# Minibinder designs against a Schlafen AlbA-2 domain-containing protein from Bacteroidota

Target sequence: MKLTEQDIKSIAQSGEGYNAEFKISVPSKVRELAGEVCAFANAAGGVVLLGVDDNNEIKGIEISSSKRSAIQNALTGLNPHLYCPFYFVEVGGKQVGVIDVPSGLQKPYTVSGAIYIRQGANSQKITSVGQMRDFFQQSGRIYFDEGSCNEFSIENDFDIGFF

Starting binder sequence: MSEERRELRREIMRAIRELRRATNEEQEIALFIELFELMREYNRFGDGREIFRRVYRVFFEDN

In silico complex, binder last:
């Protein structure tokens, strides 16, 4: 479901965090957006809002068709492929760009052979062995070991109803 | 065993061997990424759990 005007106002008021990143404009190096998207895909998902400044103010943005294509192309560099809706929402007469990133089901996601992760409100390229080993151990356990351990855990917790 | 499955298994074993010999941090990171990606592809055959547990034992258990 696309974010509404009210959703965007609420996210902006809450500020950047683990699941939200704001950009006043499209970065000159559009690949930086791919890194942000990669980090969200490797984590719990999130959104990038284009047209929101560092003071959490919705300023709006206009993006040419050539720049929109460049963003889409950068996002196709995510490996494996992950569909990340990219669209605009009008907020108080201003256009806000939205990149909606699901939590990826086929971790690890890479961009240009690198893994990006969320660290608080920041996206970071993994550049240390410690980070890489931690990510592999945690993400690998969830993804590959799910059939025995996760089934037992999930079944035990599902008496609540639904999520 | 399909030829694709067999080739992926060989690539995984190669990556494990290279990781055990790695003395360079950049090399180790690159090999872990490759290994993780290969294991993801191998899991399409339903065997990712076995490979993960083997890798976990080699690299993450204290000896």
């Amino acid at each position: 479901m696309k974010l509404t005007e009210q959703d965007i106002k609420s996210i902006a008021q809450s500020g950047e965090g683990y699941n939200a990143e704001f950009k006043i404009s499209v970065p000159s190096k559009v690949r930086e957006l791919a890194g942000e998207v990669c980090a969200f895909a490797n984590a719990a998902g999130g959104v990038v809002l284009l047209g929101v400044d560092d003071n959490n103010e919705i300023k709006g943005i206009e993006i040419s068709s050539s720049k929109r294509s460049a963003i889409q192309n950068a996002l196709t560099g995510l490996n494996p492929h992950l569909y990340c809706p990219f669209y605009f929402v009008e907020v108080g007469g201003k256009q806000v760009g939205v990149i909606d990133v699901p939590s990826g089901l086929q971790k690890p996601y890479t961009v240009s052979g690198a893994i990006y992760i969320r660290q608080g409100a920041n996206s970071q390229k993994i550049t240390s062995v410690g980070q890489m080993r931690d990510f592999f151990q945690q993400s690998g356990r969830i993804y590959f070991d799910e059939g025995s351990c996760n089934e037992f855990s999930i079944e035990n917790d599902f008496d609540i109803g639904f999520f | 065993m399909s030829e694709e499955r067999r080739e992926l298994r060989r690539e995984i074993m190669r990556a494990i061997r290279e990781l055990r010999r790695a003395t360079n941090e950049e090399q180790e990171i690159a090999l872990f990424i490759e290994l993780f990606e290969l294991m993801r592809e191998y899991n399409r055959f339903g065997d990712g759990r076995e490979i993960f547990r083997r890798v976990y034992r080699v690299f993450f258990e204290d000896n």

All structures and binding effects described here were inferred by computation, and none was observed experimentally.

## Design 1: E28D/F60L

E28D/F60L was expected to hurt binding relative to the starting binder, which remained the parent sequence. E28 had packed on target V129 and formed a salt bridge with target R133, whereas the shorter D28 met only target M132. L60 kept target R133 but lost the phenylalanine's contacts with target F136 and Q137, and the binder shifted. Either shortening could have been responsible.

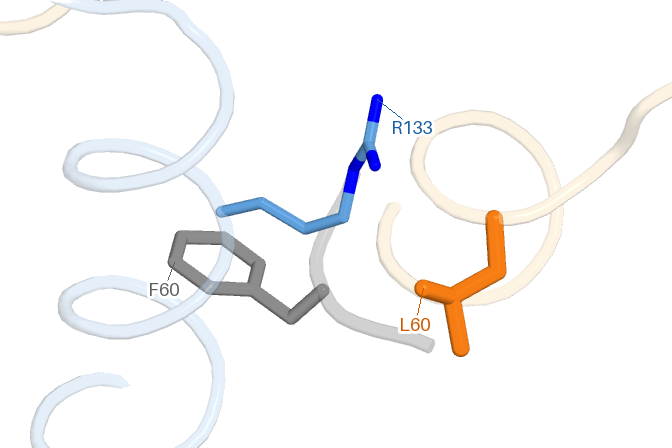
F60L beside target R133, with the old side chain in gray, the new one in orange and target residues in blue. Each close-up shows one of several predicted models, with close polar atoms joined by dashes; only those that persist from model to model count as bonds in the text.

## Design 2: I33H/R49H

I33H/R49H was expected to hurt binding severely and was discarded. In the parent sequence, I33 lay against target I115 and M132, and R49 against target D145. The variant could not be placed reliably. A polar ring may have suited the hydrophobic site of I33 poorly, but the two effects were not separable.

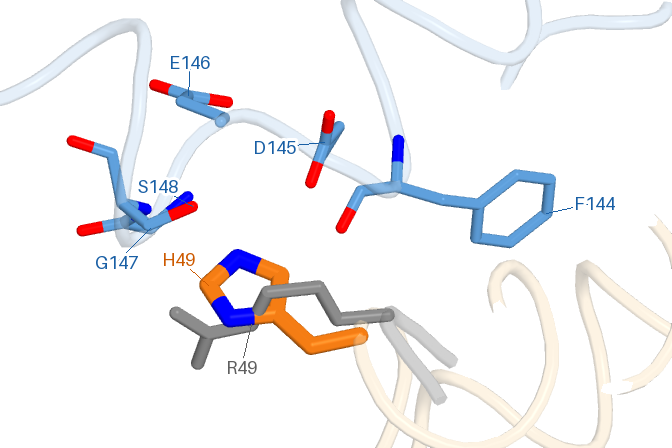
R49H overlaid on the parent pose, near target F144, D145 and E146.

## Design 3: I33S/R49I

A large penalty was also expected from I33S/R49I, which was not kept. No dependable complex emerged. Serine offered little nonpolar surface to target I115 and M132, while isoleucine removed a positive charge beside target D145. Both were plausible causes.

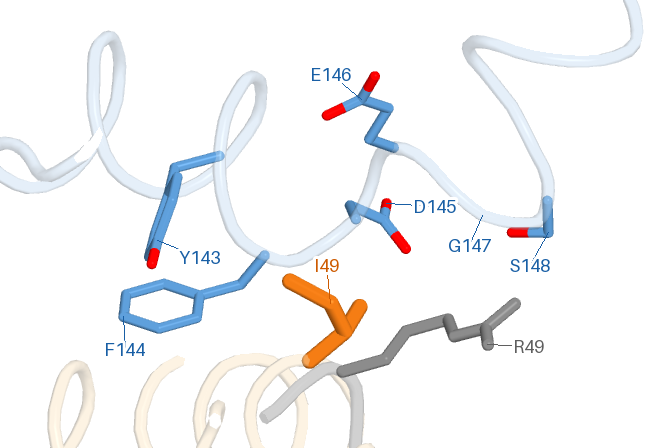
R49I overlaid on the parent pose, near target Y143, F144 and D145.

## Design 4: F32D/Y56T

F32D/Y56T was expected to hurt, and the parent sequence stood. F32 had covered target M132, R133 and F136, and Y56 had hydrogen-bonded to target Q137. Without these rings the binding mode was uncertain. Placing a carboxylate against methionine and phenylalanine may have been costly, although neither mutation was tested alone.

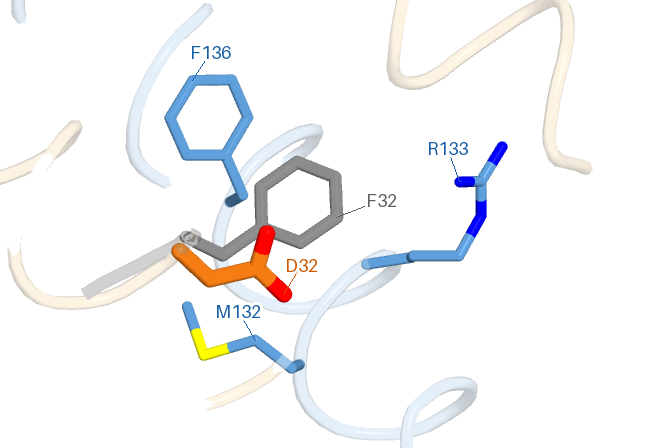
F32D overlaid on the parent pose, with target M132, R133 and F136.

## Design 5: Y56R

Y56R was expected to make little difference and was not adopted. Arginine gave up the tyrosine's hydrogen bond and packing with target Q137 and only grazed target F136 and D145. That hydrogen bond therefore appeared dispensable.

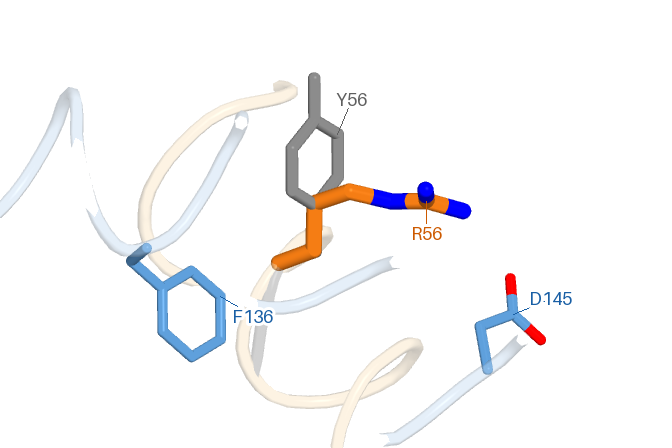
Y56R near target F136 and D145.

## Design 6: E25M/R53P

The pair E25M/R53P was expected to hurt considerably and was dropped. E25 had packed on target S128 and V129 and hydrogen-bonded to the latter's backbone, while R53 had formed a salt bridge with target D145. The variant had no convincing placement. Both polar side chains were gone, and proline may also have distorted the binder's third helix.

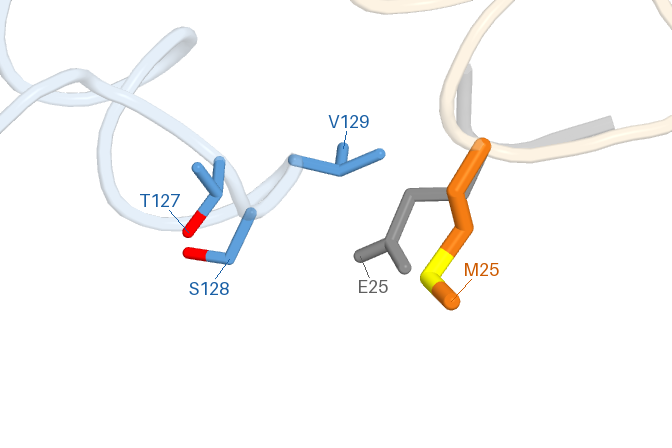
E25M overlaid on the parent pose, beside target T127, S128 and V129.

## Design 7: F52Y

F52Y was expected to help binding, and this design became the parent sequence. Tyrosine preserved the ring's packing on target F136, G140, R141, F144 and D145 and added a hydrogen bond to the backbone of target F136. The hydroxyl probably supplied a polar anchor without sacrificing fit. Elsewhere, binder I33 gained target G113, binder F36 exchanged target K107 for I115 and M132, and binder Y56 left target Q137.

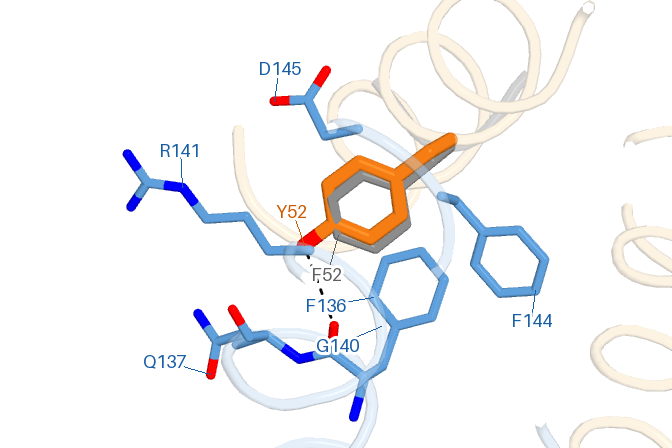
F52Y among target F136, G140, R141, F144 and D145.

## Design 8: M1P

No appreciable effect was expected from M1P, so it was not carried forward. Neither residue at the binder's N-terminus touched the target consistently. Binder F36 lost contact with target I115, apparently at little cost.

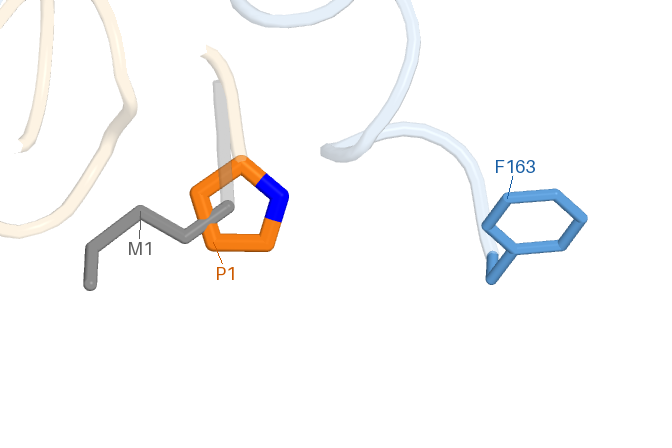
M1P, shown with target F163.

## Design 9: R40L

On its own, R40L was expected to hurt binding greatly, and arginine was retained. R40 had hydrogen-bonded to the backbones of target N79 and P108 while packing on target P80, Q106, K107 and P108. Leucine lacked both the reach and the side-chain hydrogen-bond donors to engage these loops, which probably explained why the complex could no longer be modelled with confidence.

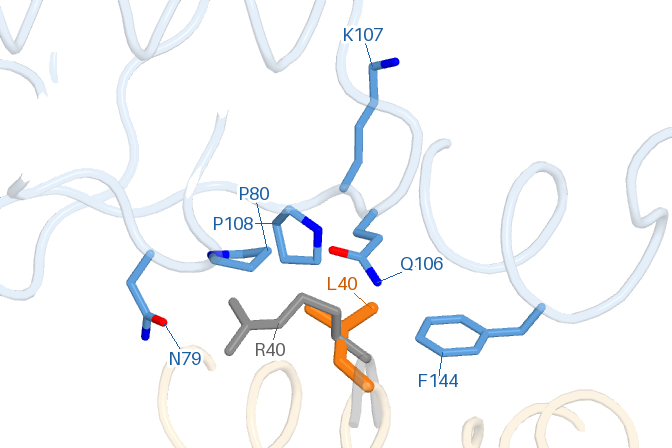
R40L beside target N79, P80, Q106, K107 and P108.

## Design 10: E28N

E28N was expected to hurt substantially and was set aside. Asparagine still packed on target V129, although binder I33 lost target G113 and binder F36 lost target I115 and M132. These changes did not clearly explain so large a penalty. Together with design 1, the result suggested that glutamate's length mattered, and perhaps also its charge near target R133.

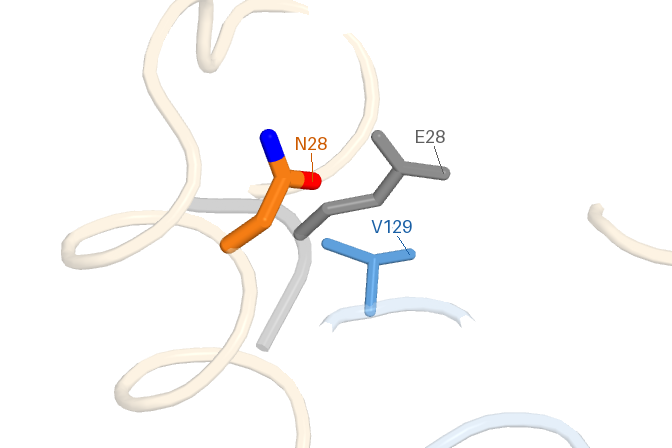
E28N against target V129.

## Design 11: F32H/G48K

For F32H/G48K, the expected effect was strongly harmful, leaving the parent sequence in place. H32 kept target M132 but lost R133. G48 had brushed target F144, whereas K48 made only marginal contact with target E155. The binder moved, and its M39 lost target F144. A more polar ring or added bulk at position 48 could have disturbed the fit.

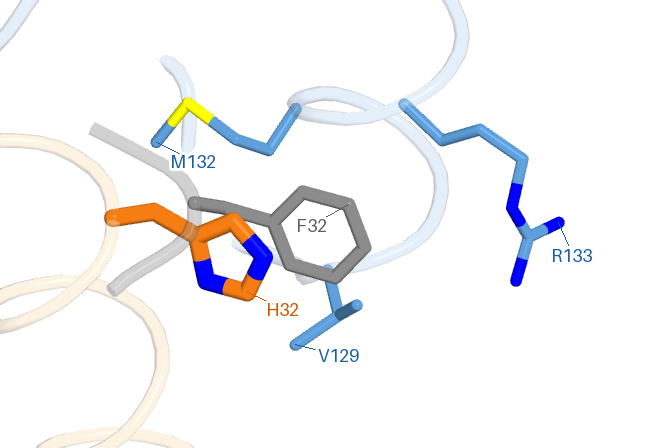
F32H near target V129, M132 and R133.

## Design 12: L19I/F36L

L19I/F36L was expected to help, and both mutations entered the parent sequence. Binder position 19 had no persistent target contact before or after. L36 kept target F135 and F136 but relinquished P108, I115, M132 and F144. Meanwhile, binder E25 gained target S128, binder I33 gained target A114, and binder Y52 formed a hydrogen bond to the backbone of target R141. The smaller leucine may have let its neighbors seat better, but a contribution from I19 could not be excluded.

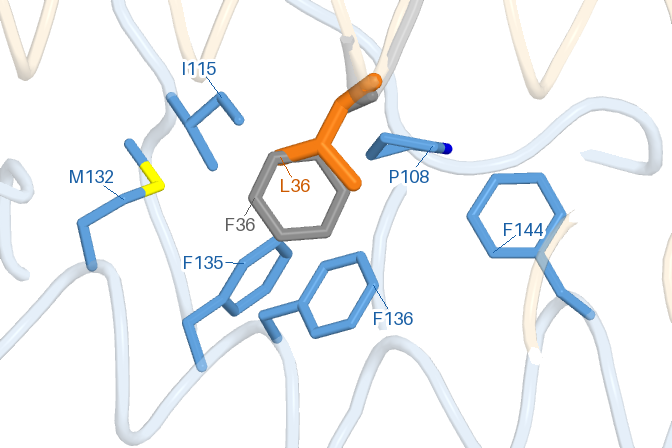
F36L with target P108, I115, M132, F135, F136 and F144.

## Design 13: R9Y

R9Y was expected to be essentially neutral and was not retained. This position in the binder's first helix made no lasting target contact as either arginine or tyrosine, consistent with its tolerance of the change.

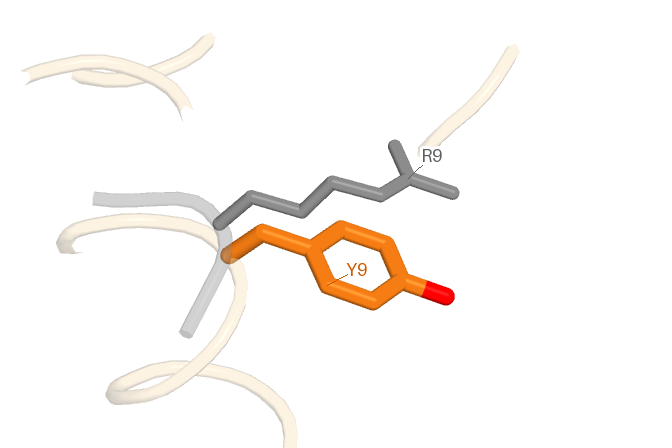
R9Y, with no target residue close enough to be drawn.

## Design 14: G48A

G48A was expected to hurt severely, so glycine stayed. G48 had only skimmed target F144, yet adding a methyl group left the binder without a reliable pose. As with lysine in design 11, there may have been too little room for a side chain, or the binder's backbone may have needed a conformation favored by glycine.

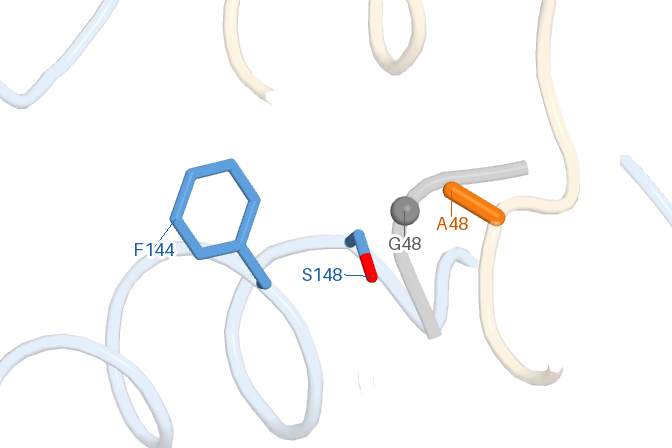
G48A overlaid on the parent pose, near target F144 and S148.

## Design 15: E25D/F60I

A large loss of binding was expected for E25D/F60I, which was discarded. D25 preserved glutamate's contacts with target S128 and V129, including the backbone hydrogen bond. I60 kept target F136 but lost R133 and Q137. As the binder shifted, its I33 left target M132 and its L36 left target F135 and F136. This resemblance to design 1 suggested a role for the F60 ring, although each design also shortened a glutamate.

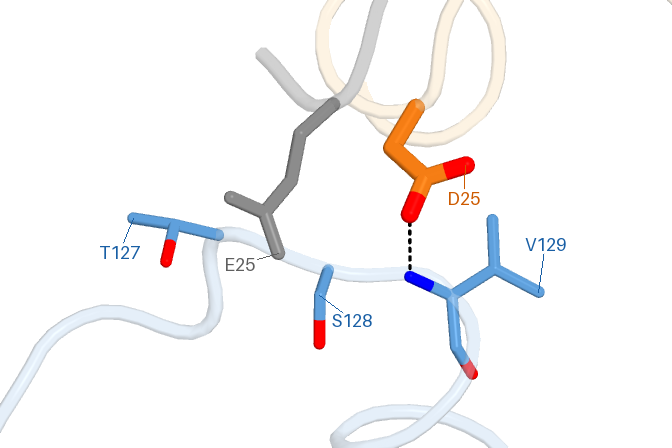
D25, introduced by E25D, beside target T127, S128 and V129.

## Design 16: R49Y/Y56R

R49Y/Y56R was expected to hurt heavily and was not adopted. R49 had formed salt bridges with target D145 and E151 and hydrogen bonds to the backbones of target F144 and D145, while Y49 merely grazed F144. Position 56 packed on target F136 with either residue. The binder shifted, and its Y52 lost target R141 and D145. Because Y56R had been neutral in an earlier parent sequence, removal of R49 was the likelier cause.

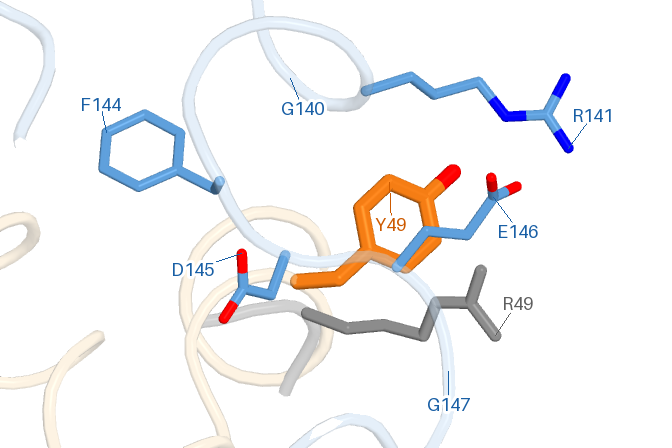
R49Y near target R141, F144 and D145.

## Design 17: F59T

F59T was expected to hurt, and phenylalanine was kept. The backbone of F59 had hydrogen-bonded to target R133, which T59 hardly reached. Binder E28 gained a salt bridge with R133, but binder I33, R40 and Y52 lost contacts with target G113, P108 and the R141 backbone, respectively. Threonine, a poorer helix former, may have displaced the end of the binder's third helix.

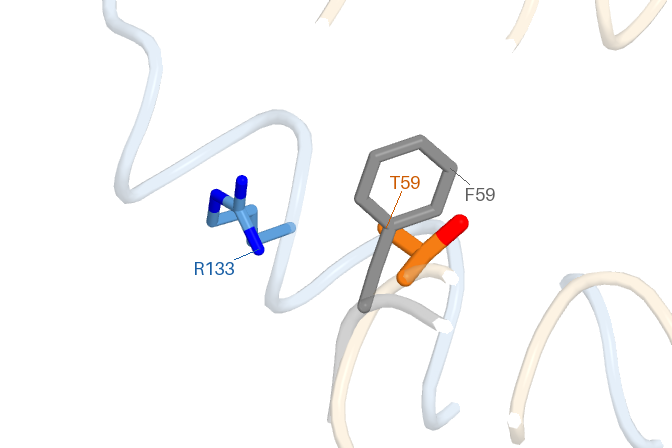
F59T beside target R133.

## Design 18: I33F/F60K

I33F/F60K was expected to hurt greatly and was not kept. I33 had fitted against target G113, A114, I115 and M132, and F60 against target R133, F136 and Q137. The variant's placement was uncertain. Phenylalanine may have crowded the first site, or lysine may have been repelled by target R133 at the second.

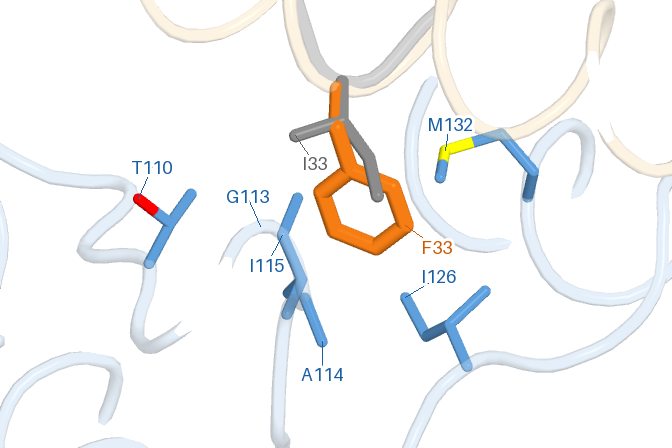
I33F overlaid on the parent pose, with target G113, A114, I115 and M132.

## Final binder and the target's preferences

Design 12, carrying L19I/F36L/F52Y, was the best overall. Its interface was modelled with confidence, and it was expected to bind far better than the starting binder.

Final binder sequence: MSEERRELRREIMRAIREIRRATNEEQEIALFIELLELMREYNRFGDGREIYRRVYRVFFEDN

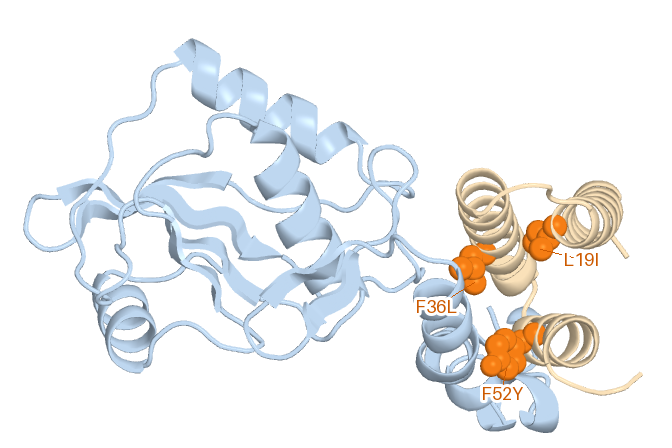
The final complex, with the target in pale blue, the binder in pale orange and the mutated side chains as orange spheres.

The predictions favored a hydrophobic face on the binder's second and third helices, with F32, I33, L36, M39, V55 and F60 covering the target surface around I115, M132, F135 and F136. Tyrosine was preferred to phenylalanine at binder position 52, where it combined packing with hydrogen bonds to the target backbone. Leucine sufficed at position 36, at least alongside I19.

Around this core, the predictions favored long, charged binder side chains: R40 for the backbones of target N79 and P108, R49 for acidic target D145 and E151, and E28 beside target V129. Binder E25 and R53 also made polar contacts, but were never changed alone. Binder positions 1, 9 and 56 tolerated the single substitutions tried.

The clearest changes to avoid were removing R40, shortening E28, adding a side chain at G48 and replacing F59 with threonine. Replacements of binder F32, I33, R49 and F60 were also disfavored, though that evidence came only from paired mutations.